The target was NADPH-dependent 7-cyano-7-deazaguanine reductase from Actinomycetes: MDAGGLETFPAPAGIGVVRFRTAELTAFCPVTAQPDLYAMDFGYLPDDRCLESKSFKLYLHSFRDRGIFCETLAVTLLQDLVAVLRPRAATVRLEQQVRGGLVLHAQADHEGGVR

The starting design was a 71-residue minibinder: NPGYKVKAYVTAPGGTQINIDFNDPNMLKKLKKDMKKMIKKEKKNLSKKEFKDMKKELKIILIRYLDFVEE

Predicted structure:
């Protein structure tokens, strides 16, 4: 399933920041071909659209068969979500499951408006 | 088309953290320098096996960021 399956609905009047979190986003490492497990936190400030949760869950599950680096995954998620939501601001944060005692974090930020 | 900024950071078991700003033209030089500092600091806090595993993972990360910057 690609970004074309993401659904949106009209943002309710007065809505503030919207957050979606999952503890188990899975892809695999292009170098080692081993699974990479991520905690993902997506937050955005809507303009006129909100993200439909079921389609987003299916979209995230589609990465389980994709070889992708953590940093690229953060950018890919942000770009796809910004394209369908056109939000005033958005952030994707990823935390990769520990490897060799190291925890890798990536964050991609979009600013569509003034702070 | 949308504007975005990307940053990363790596946290070691002893609490050492390396911050990576992909918009910094000196990012790779800073990353290599910071990795050497992390290796020296964390050696004191880790068993031989843990330290070897950490260095292996750091090497993989450096290779990835060399590829990332060339895009």
């Amino acid at each position: 399933m690609d970004a074309g399956g993401l659904e949106t609905f009209p943002a309710p009047a007065g809505i503030g920041v919207v957050r979606f979190r999952t503890a188990e986003l899975t892809a695999f490492c292009p170098v080692t071909a081993q699974p990479d497990l991520y905690a993902m936190d997506f937050g955005y400030l809507p303009d006129d659209r909100c993200l439909e949760s079921k389609s987003f869950k299916l979209y995230l599950h589609s990465f389980r068969d994709r070889g992708i680096f953590c940093e690229t995954l953060a950018v890919t998620l942000l770009q796809d979500l910004v394209a369908v939501l056109r939000p005033r601001a958005a952030t994707v944060r990823l935390e990769q499951q520990v490897r060799g005692g190291l925890v890798l974090h990536a964050q991609a930020d979009h600013e569509g408006g003034v702070r | 088309n949308p504007g975005y900024k990307v940053k990363a950071y790596v946290t070691a078991p002893g609490g050492t953290q390396i911050n990576i700003d992909f918009n910094d033209p000196n990012m790779l030089k800073k990353l290599k320098k910071d990795m050497k500092k992390m290796i020296k600091k964390e050696k004191k806090n880790l068993s031989k096996k843990e330290f070897k595993d950490m260095k292996k993972e750091l090497k993989i990360i450096l290779i990835r960021y060399l590829d990332f910057v060339e895009e």

The binder's first strand paired, backbone to backbone, with the target strand running from Val103 to Asp109. At one end, binder Val10, Met54, Glu57 and Leu58 gathered around the target's Leu102. Toward the other, binder Phe22, Arg64, Tyr65 and Phe68 surrounded the target's Glu71, on a helix that also supported binder Tyr4. All structures, and whether each edit helped or hurt binding, were computed and not checked by experiment.

## Design 1: Thr11Met/Ala12Trp

Thr11Met/Ala12Trp ranked far lower than the start. On the binder's first strand, Thr11 had made a backbone hydrogen bond with target Val103, while Ala12 had grazed target Gly101 and Leu102. The edited binder could not be placed reliably, leaving no new contacts to compare. Tryptophan may have been too bulky beside that loop, although the edits were not separated.

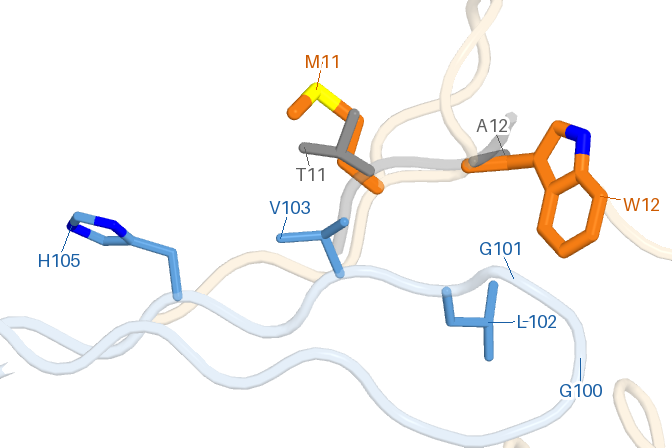
Thr11Met/Ala12Trp near target Gly101, Leu102, Val103 and His105, with old side chains in gray, new ones in orange and target residues in blue. Here and below, any dashes link polar atoms that lie close in one sampled model; some don't hold up in repeat predictions, and the text doesn't count them.

## Design 2: Lys5Leu/Asp53Gln

Lys5Leu/Asp53Gln was expected to reduce affinity relative to the start. Binder Leu5 kept the backbone bond to target Asp109, and Gln53, in the binder's second helix, rested more fully against target Gly100. However, binder Gly3 lost its hydrogen bond to target His110, and binder Tyr4 lost both its packing on target Val75 and its bond to target Gln79. The binder's N-terminal end may therefore have loosened.

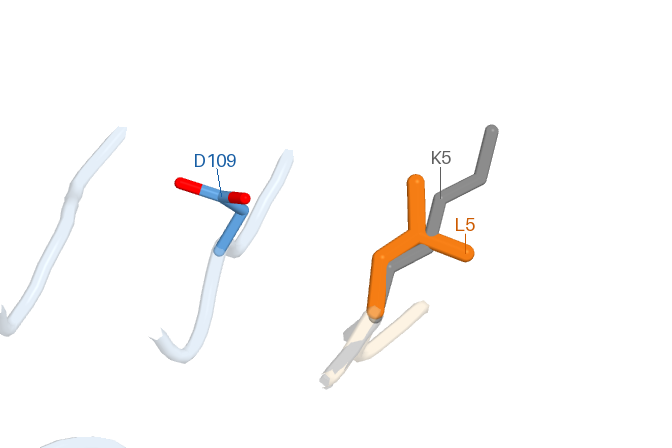
Lys5Leu beside target Asp109.

## Design 3: Phe68His

Phe68His ranked about level with the start and was not kept. Late in the binder's second helix, phenylalanine had leaned on target Glu71, whereas the smaller, more polar histidine found no lasting partner. That packing apparently contributed little in this setting.

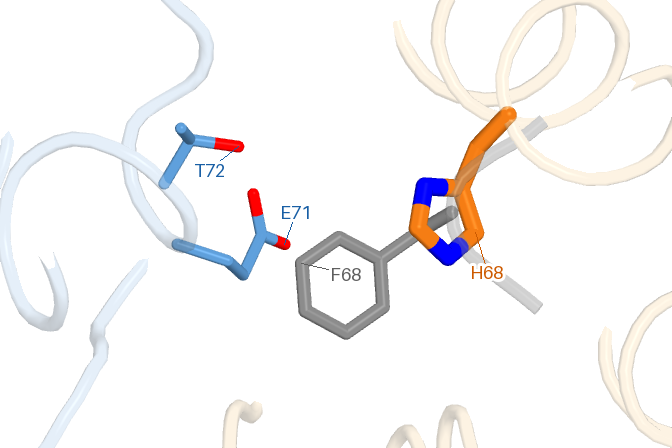
Phe68His with target Glu71 and Thr72.

## Design 4: Phe22Leu/Met54Arg

Phe22Leu/Met54Arg ranked lower than the start. Arg54, on the binder's second helix, preserved methionine's packing against target Leu102 and added a hydrogen bond to the backbone of target Gly100. In a binder loop, Leu22 gave up the contact that phenylalanine had made with target Glu71. Either losing that ring or placing a charge beside a hydrophobic cluster could have outweighed the new bond.

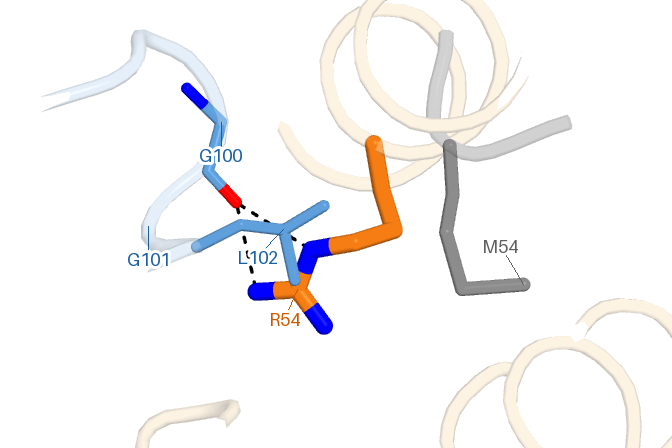
Met54Arg beside target Gly100, Gly101 and Leu102.

## Design 5: Ala12Tyr/Phe22Lys

Ala12Tyr/Phe22Lys was expected to reduce affinity sharply compared with the start. Binder Tyr12 pressed against target Gly101 and Leu102, which alanine had only brushed, while binder Lys22 and Tyr65 no longer packed against target Glu71. As in design 1, a large aromatic residue at position 12 accompanied a steep fall. This suggested crowding, though the missing ring at position 22 may have shared the blame.

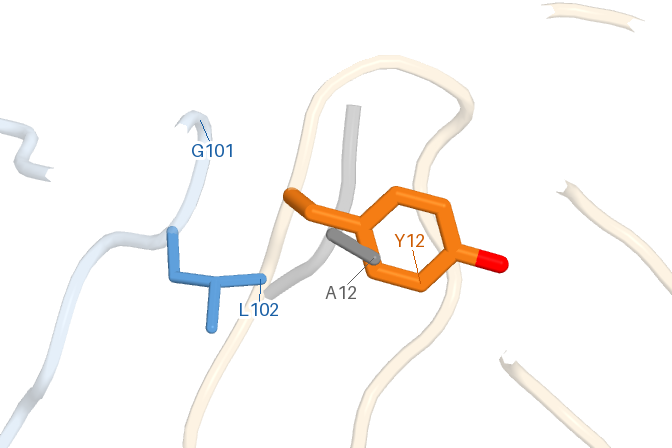
Ala12Tyr next to target Gly101 and Leu102.

## Design 6: Lys5Leu/Tyr9Pro

Lys5Leu/Tyr9Pro ranked below the start. Both strand positions retained backbone bonds, to target Asp109 and His105 respectively, but binder Gly3 lost its bond to target His110, and the side chain of binder Lys7 left target Gln107. Proline lacks an amide hydrogen and generally fits strands poorly. Lys5Leu had also appeared in the lower-ranked design 2, so either edit could have been responsible.

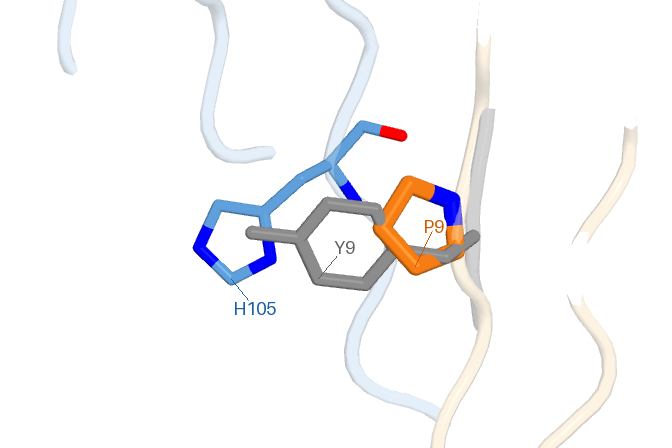
Tyr9Pro beside target His105.

## Design 7: Glu57Trp

Glu57Trp left predicted affinity essentially unchanged from the start. From the binder's second helix, glutamate had lain against target Arg99 and Leu102. Tryptophan kept the first contact and exchanged the second for target Thr32 and Gly100. The larger side chain seemed to redistribute the packing without improving it.

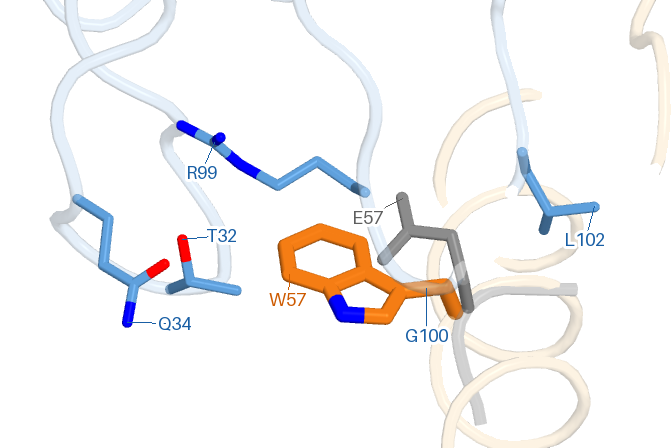
Glu57Trp among target Thr32, Arg99, Gly100 and Leu102.

## Design 8: Lys7Arg/Thr11Glu

Lys7Arg/Thr11Glu ranked about the same as the start. With their strand pairing intact, binder Arg7 added a salt bridge to target Asp109 and binder Glu11 a hydrogen bond to target His105. Polar groups must shed water to pair with each other, which may explain why these additions brought no clear benefit.

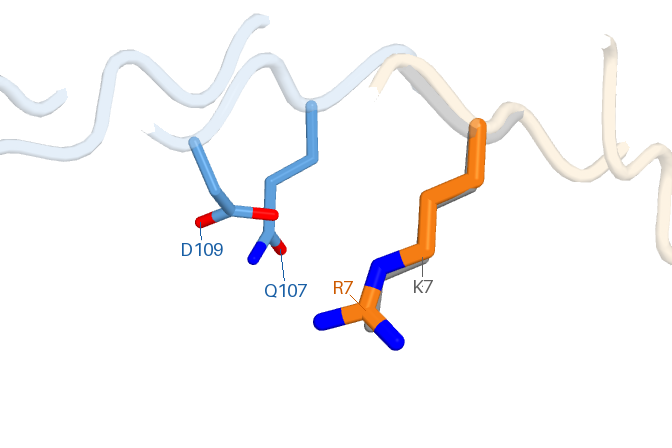
Lys7Arg with target Gln107 and Asp109.

## Design 9: Lys7Arg

Lys7Arg alone was expected to make little difference to affinity, so the start remained the best design so far. Arginine again bridged to target Asp109 and kept the backbone bond to target Gln107, though it lost lysine's packing there. The tie made it unlikely that Thr11Glu had masked a useful salt bridge in design 8.

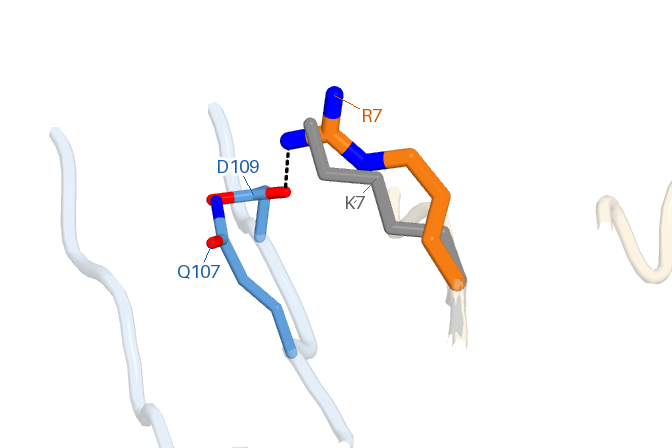
Lys7Arg alongside target Gln107 and Asp109.

## Design 10: Arg64Gln

Arg64Gln was expected to enhance affinity and became the best design so far. This residue of the binder's second helix stayed against target Phe69 but traded a salt bridge with target Glu71 for a hydrogen bond to the backbone of target Cys70.

Along the same helix, binder Glu57 gained a salt bridge to target Arg99, and binder Asp67 and Phe68 settled onto target Phe69 and Thr72 respectively, although binder Tyr65 let go of target Glu71. The shorter, neutral side chain may have allowed the whole helix to sit better.

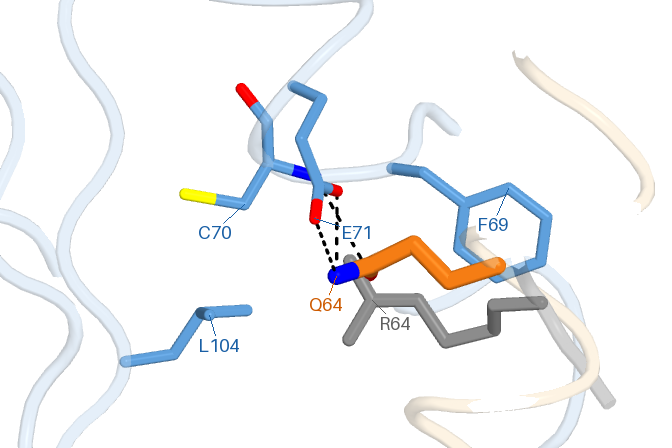
Arg64Gln with target Phe69, Cys70 and Glu71.

## Design 11: Phe22Leu

Phe22Leu, added to the Arg64Gln design, ranked lower than that parent. Leucine still reached target Glu71, and binder Tyr65 regained its contacts there. However, binder Asp67 came away from target Phe69, and binder Phe68 from target Thr72 and Val75. This single edit suggested that an aromatic ring at position 22 helped to position the binder's second helix.

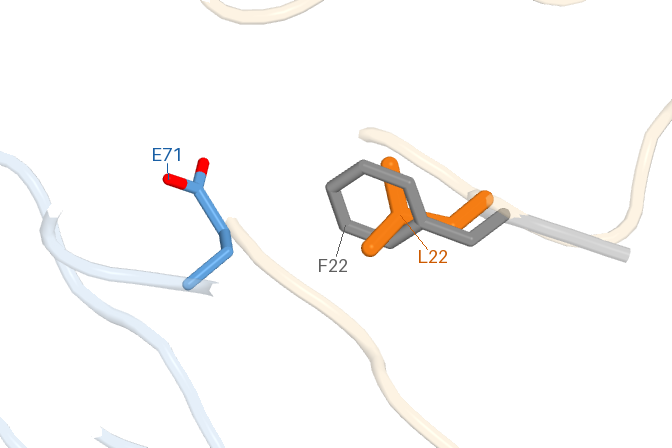
Phe22Leu beside target Glu71.

## Design 12: Thr11Leu/Pro13His

Thr11Leu/Pro13His ranked level with the best design so far and was set aside. Binder Leu11 maintained the backbone bond to target Val103. In the following binder loop, His13 formed a backbone bond with target Gly101, where proline had simply packed. That bond may have been offset by the loss of proline's rigidity.

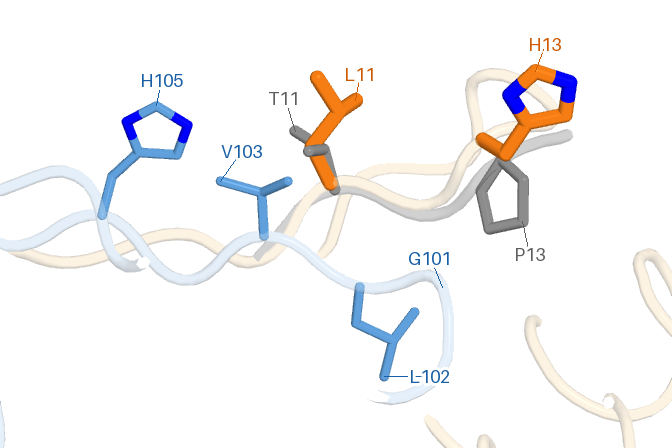
Thr11Leu/Pro13His along target Gly101, Leu102, Val103 and His105.

## Design 13: Lys5Arg/Thr11Arg

With Lys5Arg/Thr11Arg, predicted affinity stayed near that of the Arg64Gln design, and neither edit was kept. The arginines preserved the backbone bonds to target Asp109 and Val103 without adding side-chain contacts. Binder position 11 had now accepted acidic, hydrophobic and basic residues, consistent with a role played mainly by its backbone.

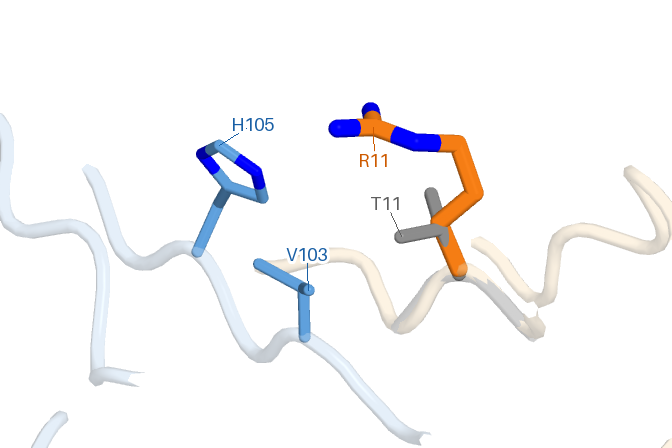
Thr11Arg near target Val103 and His105.

## Design 14: Phe22Tyr/Glu70Ser

Phe22Tyr/Glu70Ser ranked higher than the best design so far, and both edits were carried forward with Arg64Gln. Binder Tyr22 retained the ring's packing against target Glu71 and added a hydrogen bond to it, a natural pairing of hydroxyl and carboxylate. Position 70, in the binder's second helix, had no stable target contact before or after. Tyrosine was thus the likelier contributor, although it was not tested alone.

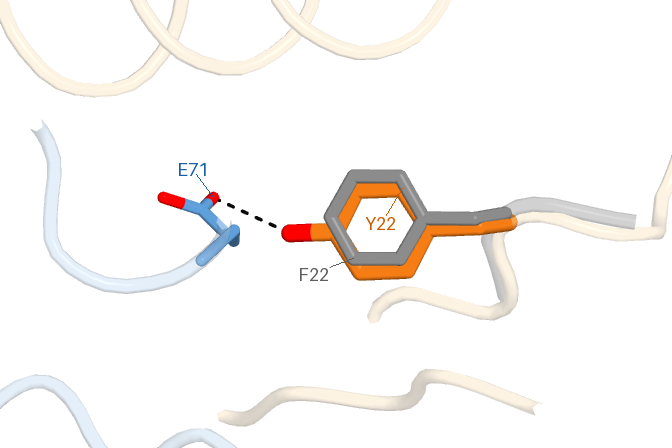
Phe22Tyr next to target Glu71.

## Design 15: Tyr9Arg/Glu71Gln

Tyr9Arg/Glu71Gln was expected to enhance affinity over design 14, making this the best design so far. Binder Arg9 kept the backbone bond to target His105 but lost the packing and additional hydrogen bond that tyrosine had by then made there. The binder's own terminal Glu71 had lacked a steady partner, and as glutamine it only skimmed target Thr72.

These contacts did not explain the gain. Both edits made the binder more positive, which might have suited a site containing target Glu71 and Asp109.

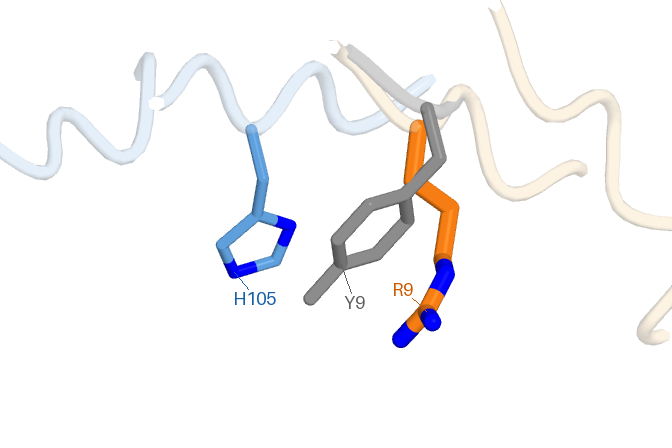
Tyr9Arg beside target His105.

## Design 16: Asn1Phe/Val6Met

Asn1Phe/Val6Met ranked about even with design 15 and was not adopted. Both original residues had made only glancing contact. At the binder's tip, Phe1 now lay against target Val75 and Gln79, while Met6 reached from the binder strand to target Glu71, Ala74, Ala106 and Ala108. Meanwhile, binder Tyr4 slipped off target Val75 and binder Phe68 off target Thr72, possibly cancelling the gains.

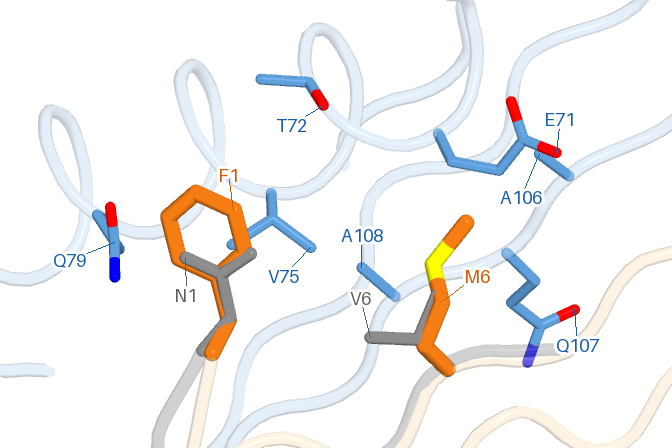
Asn1Phe/Val6Met among target Glu71, Val75, Gln79, Ala106 and Ala108.

## Design 17: Val6Gln

Val6Gln was expected to reduce affinity relative to design 15 and was dropped. Valine had lightly touched target Val75, Gln107 and Ala108, whereas glutamine hydrogen-bonded to the backbone of target Glu71. Farther away, binder Glu57 lost contact with target Leu102. Since methionine had been tolerated, the likelier problem was polarity rather than size, with an amide poorly suited to this largely nonpolar patch.

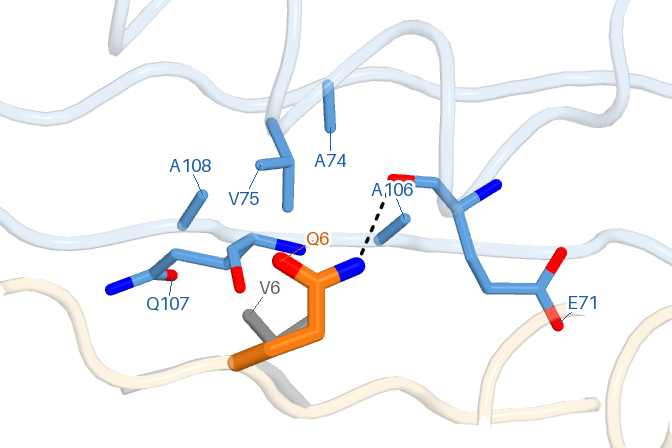
Val6Gln with target Glu71, Ala74, Val75, Ala106 and Ala108.

## The resulting binder

Design 15 was the best overall and ranked far higher than the start. It carried Tyr9Arg/Phe22Tyr/Arg64Gln/Glu70Ser/Glu71Gln: NPGYKVKARVTAPGGTQINIDYNDPNMLKKLKKDMKKMIKKEKKNLSKKEFKDMKKELKIILIQYLDFVSQ

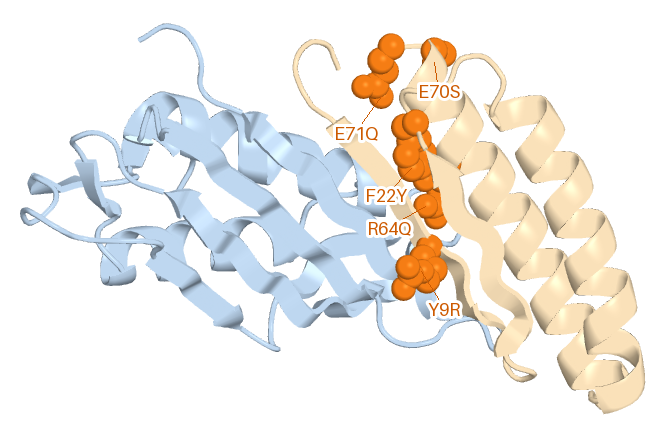
The whole final complex, with the target in pale blue, the binder in pale orange and side chains that differ from the start as orange spheres.

## What the predictions favored

The predictions favored a binder strand paired through positions 5, 7, 9 and 11 with target Asp109, Gln107, His105 and Val103. Extra side-chain bonds along it brought little. Hydrophobic packing flanked the strand, with binder Val10, Met54 and Leu58 around target Leu102, and binder Tyr4 against target Val75, Leu78, Gln79 and His110. Binder Glu57 paired with target Arg99.

Around target Glu71, the preferred binder residues were an aromatic at position 22, probably best as tyrosine, and a neutral glutamine at 64. Both hydrogen-bonded to that glutamate in the final model, and the glutamine also rested on target Phe69. A more positive binder may have helped too, though that rested on paired edits.

The predictions disfavored leucine at binder position 22 and glutamine at 6. Evidence from paired edits also argued against bulky aromatics at 12 and, more tentatively, against leucine at 5, proline at 9 and arginine at 54.